The starting design was a 73-residue minibinder modelled against a NADAR domain-containing protein from Dothideomycetes. All structures and binding outcomes described here were computed, not measured.

Target sequence: MAPVFFWREFEPTYGFLSQWYECPFEVDGVKYWHAEQWMMMQKAKLFGDEEAIEAMKKTKEPRKHQGMGRKVKGYDGGKWDEHKSRIVEEGNYHKFTKTPAKEGLKQLLLDTGDRELVEASPFDRIWGVGFKADVAEQSRAAWGENLLGKAIMKVRDQIRKEEEEAKK

Starting binder sequence: MTVEEIKDIIRNVIKNYPEDLRPLPHEIENIALAIKLQGLDEIREDGIEVAKKYGPEAVEMAKDIFEQVKENQ

Computed backbone of the complex, before any changes:
Amino acid sequence: MAPVFFWREFEPTYGFLSQWYECPFEVDGVKYWHAEQWMMMQKAKLFGDEEAIEAMKKTKEPRKHQGMGRKVKGYDGGKWDEHKSRIVEEGNYHKFTKTPAKEGLKQLLLDTGDRELVEASPFDRIWGVGFKADVAEQSRAAWGENLLGKAIMKVRDQIRKEEEEAKK
Amino acid sequence: MTVEEIKDIIRNVIKNYPEDLRPLPHEIENIALAIKLQGLDEIREDGIEVAKKYGPEAVEMAKDIFEQVKENQ
């Protein structure tokens, strides 16, 4: 099966996989507008930057969340690297299980089957592969880490198992 | 042109722009790799489209980066 390539949140078929895709969900009484907000607020929480957390609650703009995340006080790259995959996995689990059922995001994710999920960003080699969709497959030897794709595939597997168990 | 030469050009260009618009060191490396591995002409419009989300000054910075790299090829 061909990989699912995704990048920008506005792309017609697979844009829903983007961290910037608007998908309101609530966790422990706190509203998040998208997975980017979750990631940046958990980053701020990890380093104890309460001011950043409160500021991030005041906007739904993923661009602003990203900007505030870049300025988190007390930031340590080693500690962030140690936790970032778990945080993104958690956020995507919430996104795909706690958004309103009418959005259909859980089923859209499950409908990707067992296909490899690949963030085809030409400019991101950590969360994506560093290549656009039209050249990514032929450039596999030079791919970045695709950490977002890997995180979402783990979440897809977890949700599938939960759905199978619920049918018992 | 080497990835390090491209990174040096990017570092020099971004100095003319507000610090909060500047790509981080790993983003500079990713941009340089994108140019080296995919070609400037292939990714220029994608880079400008990304920059639009950050406003007109970010678009100007992206255009400057690509123009300066082009002039040094």

The binder lay across a site made mostly of loops, using its second and third helices. Helix 2 ran along the target's F123, R125, I126 and F131, with binder E27 forming a salt bridge to target R70. Helix 3 also packed on target F123 and reached the target's W7, E9, W20, R63, Q66 and K132. In what follows, the working design means the best design up to that point, and mutations always refer to the binder.

## Variant 1: L24Y

For L24Y, predicted binding to the target was lower. Binder L24 sat in the loop before helix 2 and packed on target R70, whose long stem offers a nonpolar surface. Tyrosine packed on the same residue and found no new partner. The contacts did not explain the decline, and leucine stayed.

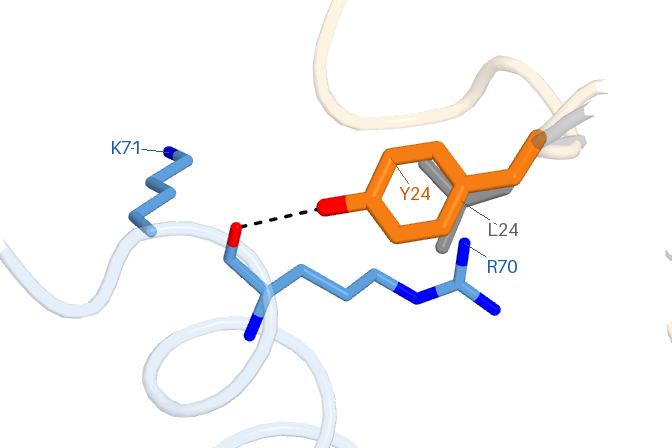
L24Y beside target R70 and K71, with the old side chain gray, the new one orange and the target's residues blue. These views use one predicted model apiece and draw its polar contacts as dashes; a bond that most other predictions lack is treated as absent in the text.

## Variant 2: I31T

I31T made the binder less sticky toward the target in the model. Both side chains only grazed target F123 from helix 2, but neighboring binder N30 lost its hydrogen bond to the F123 backbone. The smaller, more polar threonine may have changed how the helix settled. Isoleucine was retained.

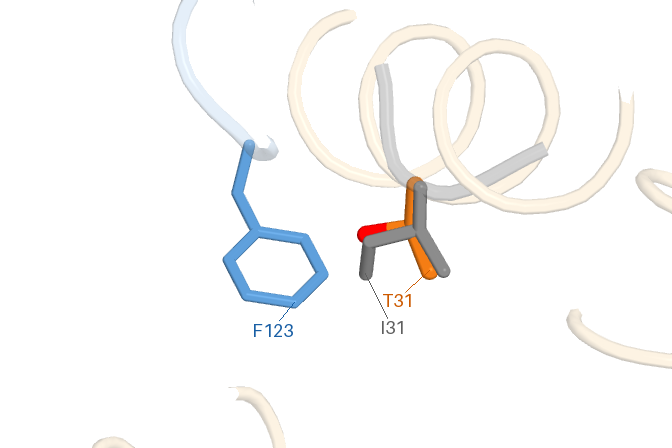
I31T near target F123.

## Variant 3: Y54W

Under Y54W, computed affinity held about steady. In helix 3, binder Y54 had packed on target R63 and hydrogen-bonded to target Q66. Tryptophan gave up that bond but packed on the target's R63, Q66 and G67, while binder D20 gained a salt bridge to target K71. Gains and losses apparently balanced, so the working design kept tyrosine.

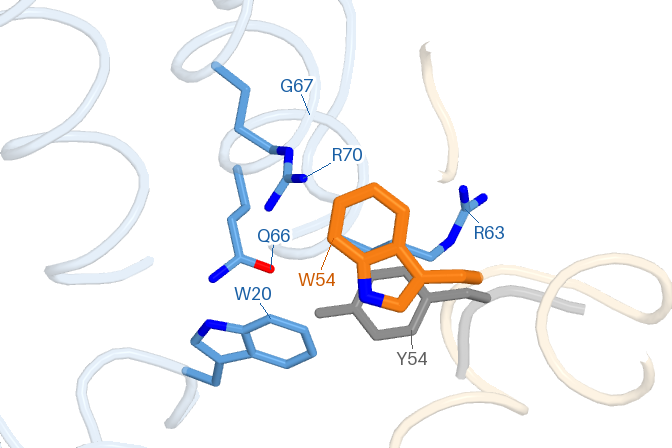
Y54W among target W20, R63, Q66, G67 and R70.

## Variant 4: N30D

In the N30D variant, predicted recognition of the target was better. Binder N30, in helix 2, had hydrogen-bonded to the backbone of target F123 and packed on F123 and R125. Aspartate bonded to the backbone of target R125 instead and still packed on that residue. A carboxylate is a good acceptor for a backbone NH, which may have outweighed its closeness to the like charge of target D124. N30D entered the working design.

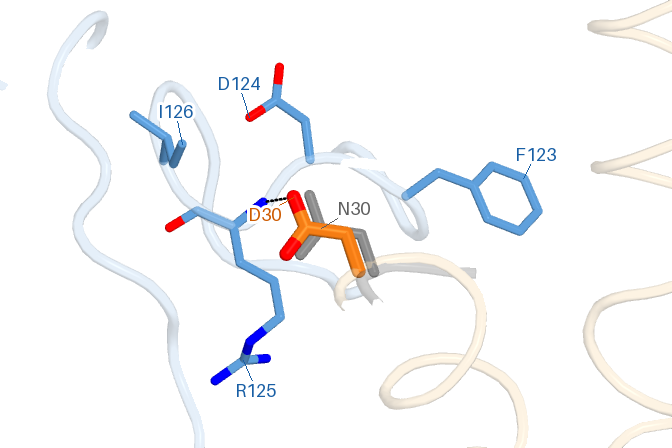
N30D beside target F123, D124, R125 and I126.

## Variant 5: E29F

With E29F in place, the binder was predicted to fall far short of the working design. Neither residue at this helix 2 position made a lasting contact with the target. Elsewhere, binder E42 came close to the similarly charged target D134, but that hardly accounted for so large a drop. Trading a charge for an aromatic ring may have disturbed the binder itself, and the mutation was dropped.

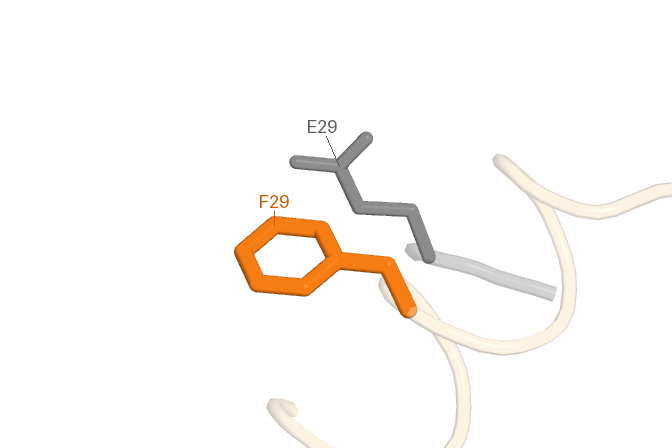
E29F, with no target residue close enough to be drawn.

## Variant 6: E49L

E49L was expected to make the binder a looser partner. Binder E49, in helix 3, only brushed target R8, whereas leucine packed against it. More contact did not help here, perhaps because a bulky nonpolar group was a poor neighbor for the charged arginine. Glutamate remained.

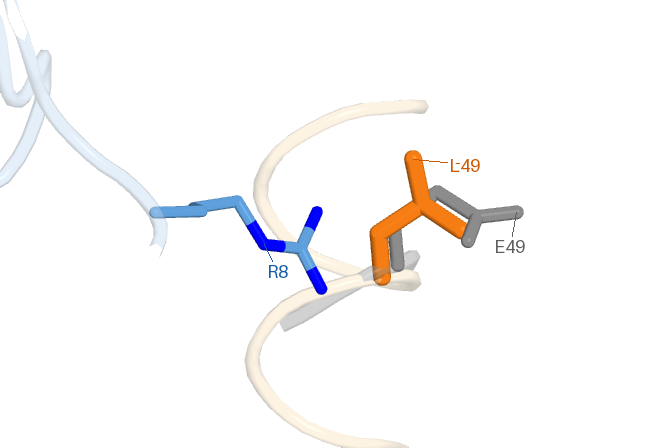
E49L next to target R8.

## Variant 7: P23M+E27K+Q38I

For P23M+E27K+Q38I, predicted binding was far lower, and the complex could not be modelled with confidence. Binder P23 had been a loop residue at the fringe of target R70. In helix 2, binder E27 had formed the salt bridge to R70, and binder Q38 had hydrogen-bonded to the backbone of target G130 while packing on target F131.

Lysine would bring a positive charge toward the arginine, and an isoleucine side chain cannot hydrogen-bond. Either could have hurt, but the effects could not be separated, and none of the mutations was kept.

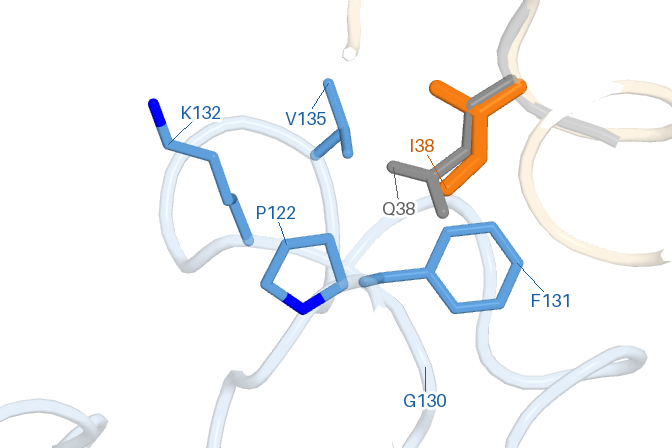
Q38I near target P122, G130, F131, K132 and V135, with the variant laid onto the earlier design's pose.

## Variant 8: E49G

E49G left the modelled binder about as sticky as before. Like glutamate, glycine made only glancing contact with target R8. Since removing the side chain cost little, the earlier result with leucine probably reflected what leucine added more than the loss of glutamate. The working design was unchanged.

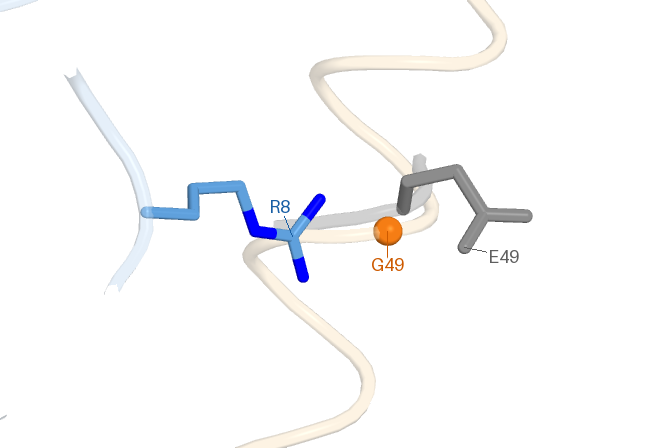
E49G next to target R8.

## Variant 9: K53Y

Under K53Y, predicted affinity went up. Binder K53, in helix 3, had formed a salt bridge with target E9, packed on target W20 and hydrogen-bonded through the backbone to target R63. Tyrosine kept the W20 and R63 contacts, hydrogen-bonded to target R8 and E9, and packed on R8.

A neutral ring with a hydroxyl plausibly suited this patch, where opposite charges sat beside an aromatic residue, better than a positive charge did. K53Y joined N30D in the working design.

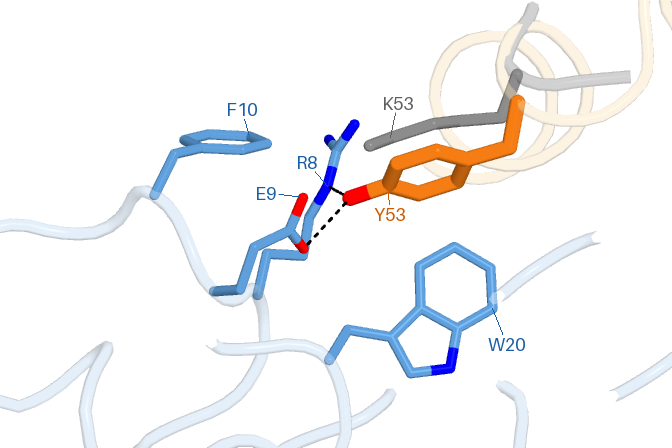
K53Y among target R8, E9, F10 and W20.

## Variant 10: A34L+Q38M+Y54L

In the A34L+Q38M+Y54L variant, computed recognition was far poorer, and no reliable binding arrangement emerged. Binder A34 had packed on target F123 from helix 2, where leucine might not have had room. Methionine and leucine also lacked the polar groups with which binder Q38 and Y54 could bond to target G130 and Q66. Any of these might have contributed, and the set was discarded.

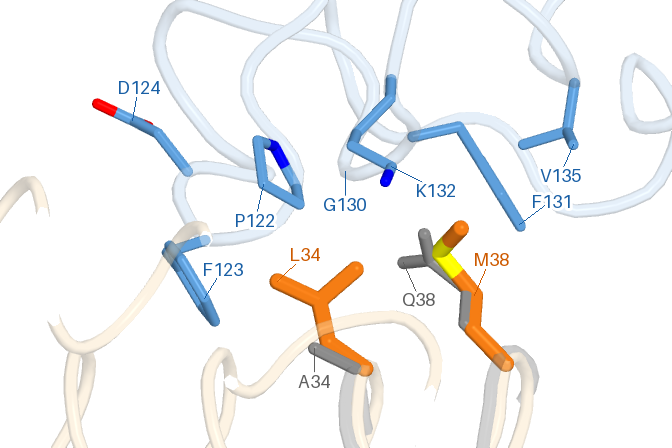
Q38M and A34L near target F123, G130 and F131, with the variant laid onto the earlier design's pose.

## Variant 11: L24M+A34L+Q38Y

With L24M+A34L+Q38Y, the binder was predicted to underperform the working design by a wide margin, and its placement was again uncertain. The original residues had packed on target R70, F123 and F131, respectively. Enlarging both positions 34 and 38 could have crowded helix 2 against the target loop, although neither change was tested alone. Nothing was carried forward.

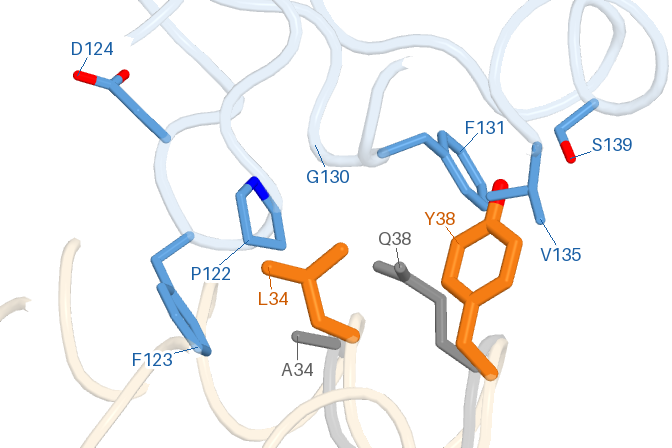
Q38Y and A34L near target F123, G130, F131 and V135, with the variant laid onto the earlier design's pose.

## Variant 12: E27Q+Q38P+E42K

E27Q+Q38P+E42K gave a much looser partner in the prediction. Binder Q27 lost the salt bridge to target R70. Binder P38 still packed on target F131 but no longer bonded to G130. In helix 3, binder K42 removed the like-charge pairing with target D134, yet lost the backbone hydrogen bond to target K132 and only skimmed D134 and V135.

Binder R22 gained a backbone hydrogen bond to target R70, which evidently did not compensate. Proline may also have distorted helix 2, but no single cause could be assigned, and the working design stood.

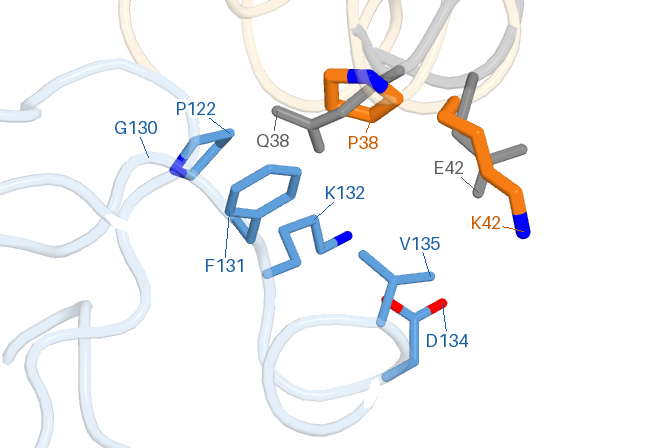
Q38P and E42K near target G130, F131, K132, D134 and V135.

## Variant 13: R22Q+L37M+I43L

For R22Q+L37M+I43L, predicted binding was higher. Binder loop position 22 was marginal to target R70 before and after, and in helix 2 methionine packed on target F131 as leucine had. In helix 3, binder L43 kept isoleucine's contact with target F123 and also reached P122. Binder E49 gained a backbone hydrogen bond to target R8.

These conservative swaps may have improved the fit, though none could be credited individually. All three entered the working design.

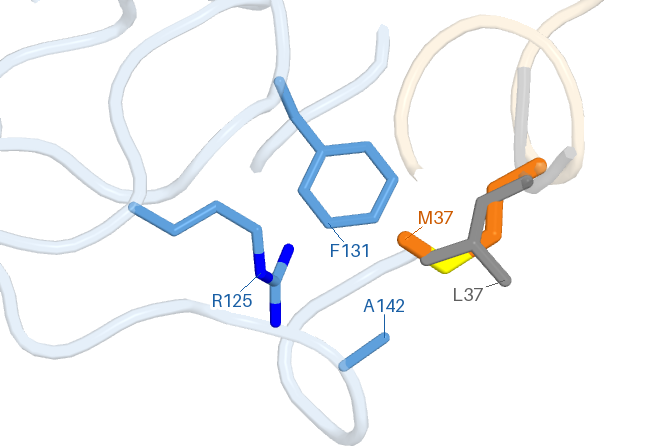
L37M near target R125, F131 and A142.

## Variant 14: E49P

E49P made the binder far less sticky in the model. The backbone hydrogen bond from binder position 49 to target R8 disappeared. Binder A34 also stopped packing on target F123, and binder Y53 on target E9. Proline lacks a backbone NH and tends to kink a helix, which could explain losses so far apart at a position that had tolerated glycine. Glutamate was kept.

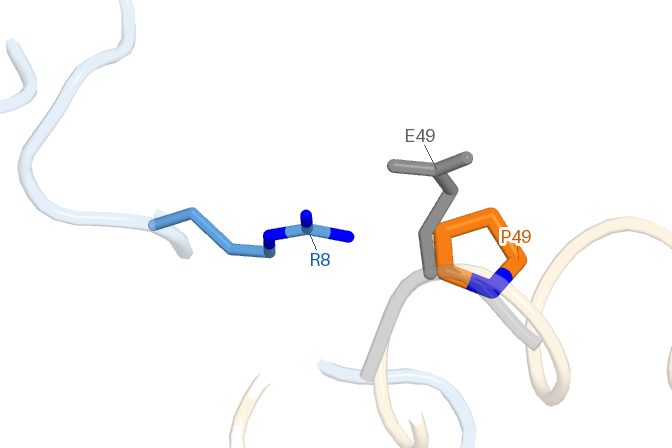
E49P next to target R8.

## Variant 15: I31W+Q38Y+L43W

Under I31W+Q38Y+L43W, computed affinity went down sharply, leaving no trustworthy model of the complex. Binder I31 had lain at the edge of target F123, binder Q38 against target G130 and F131, and binder L43 on target P122 and F123. Three large aromatic rings may have overfilled the space around this loop. The set was not adopted.

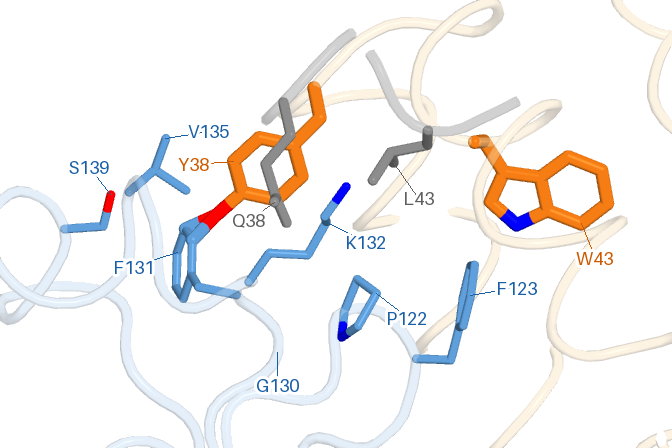
Q38Y and L43W near target P122, F123, G130, F131 and K132, with the variant laid onto the earlier design's pose.

## Variant 16: D46Q

In the D46Q variant, predicted recognition was poorer. Binder D46, in helix 3, had packed on the target's W7, F123 and K132 and formed a salt bridge with K132. Glutamine lost the salt bridge and the W7 contact, and binder L43 slipped off target P122. Both the charge and the short length of aspartate probably mattered, so it stayed.

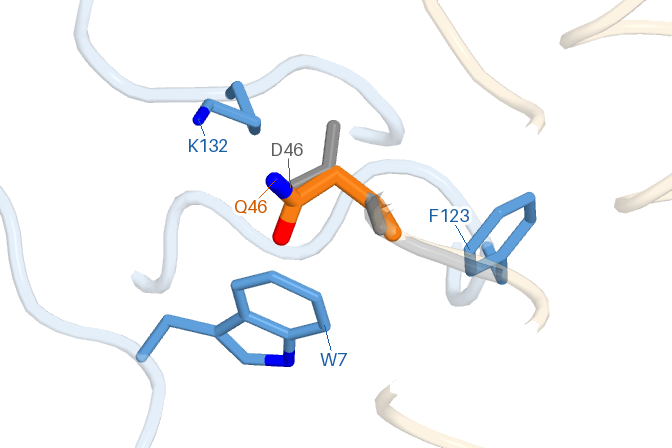
D46Q among target W7, F123 and K132.

## The final design and the target's preferences

The best design overall was the one reached in variant 13, carrying R22Q+N30D+L37M+I43L+K53Y. Its interface was modelled with confidence, and its predicted binding was far better than that of the starting design.

Final binder sequence: MTVEEIKDIIRNVIKNYPEDLQPLPHEIEDIALAIKMQGLDELREDGIEVAKYYGPEAVEMAKDIFEQVKENQ

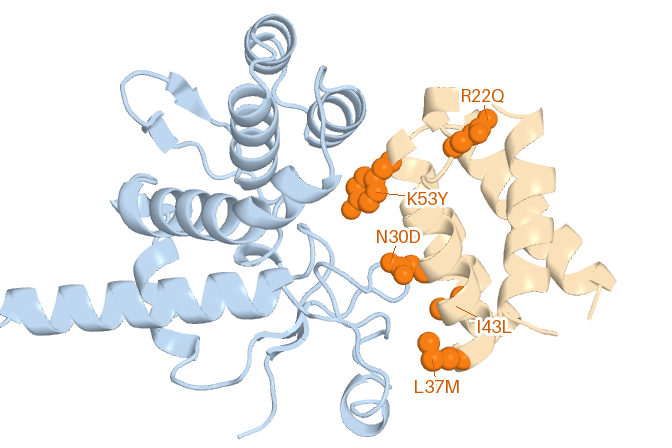
The whole final complex, with the target pale blue, the binder pale orange and the side chains that differ from the start shown as orange spheres.

The predictions favored small to medium nonpolar side chains over the target's aromatic loops: binder A34, L43 and V50 on target F123, and binder M37 on target F131. Around these, single mutations supported aspartate at binder position 30 for the target R125 backbone, aspartate at 46 for target K132, and tyrosine at 53 for target R8, E9 and W20. Position 54 accepted either tyrosine or tryptophan.

Binder E27, paired with target R70, and binder Q38, bonded to target G130, also looked worth preserving. Every variant that replaced either fared far worse in the model, though always with other mutations present. The predictions disfavored combinations that added bulk around target F123 and F131, as well as tyrosine at binder position 24, phenylalanine at 29, threonine at 31, and leucine or proline at 49.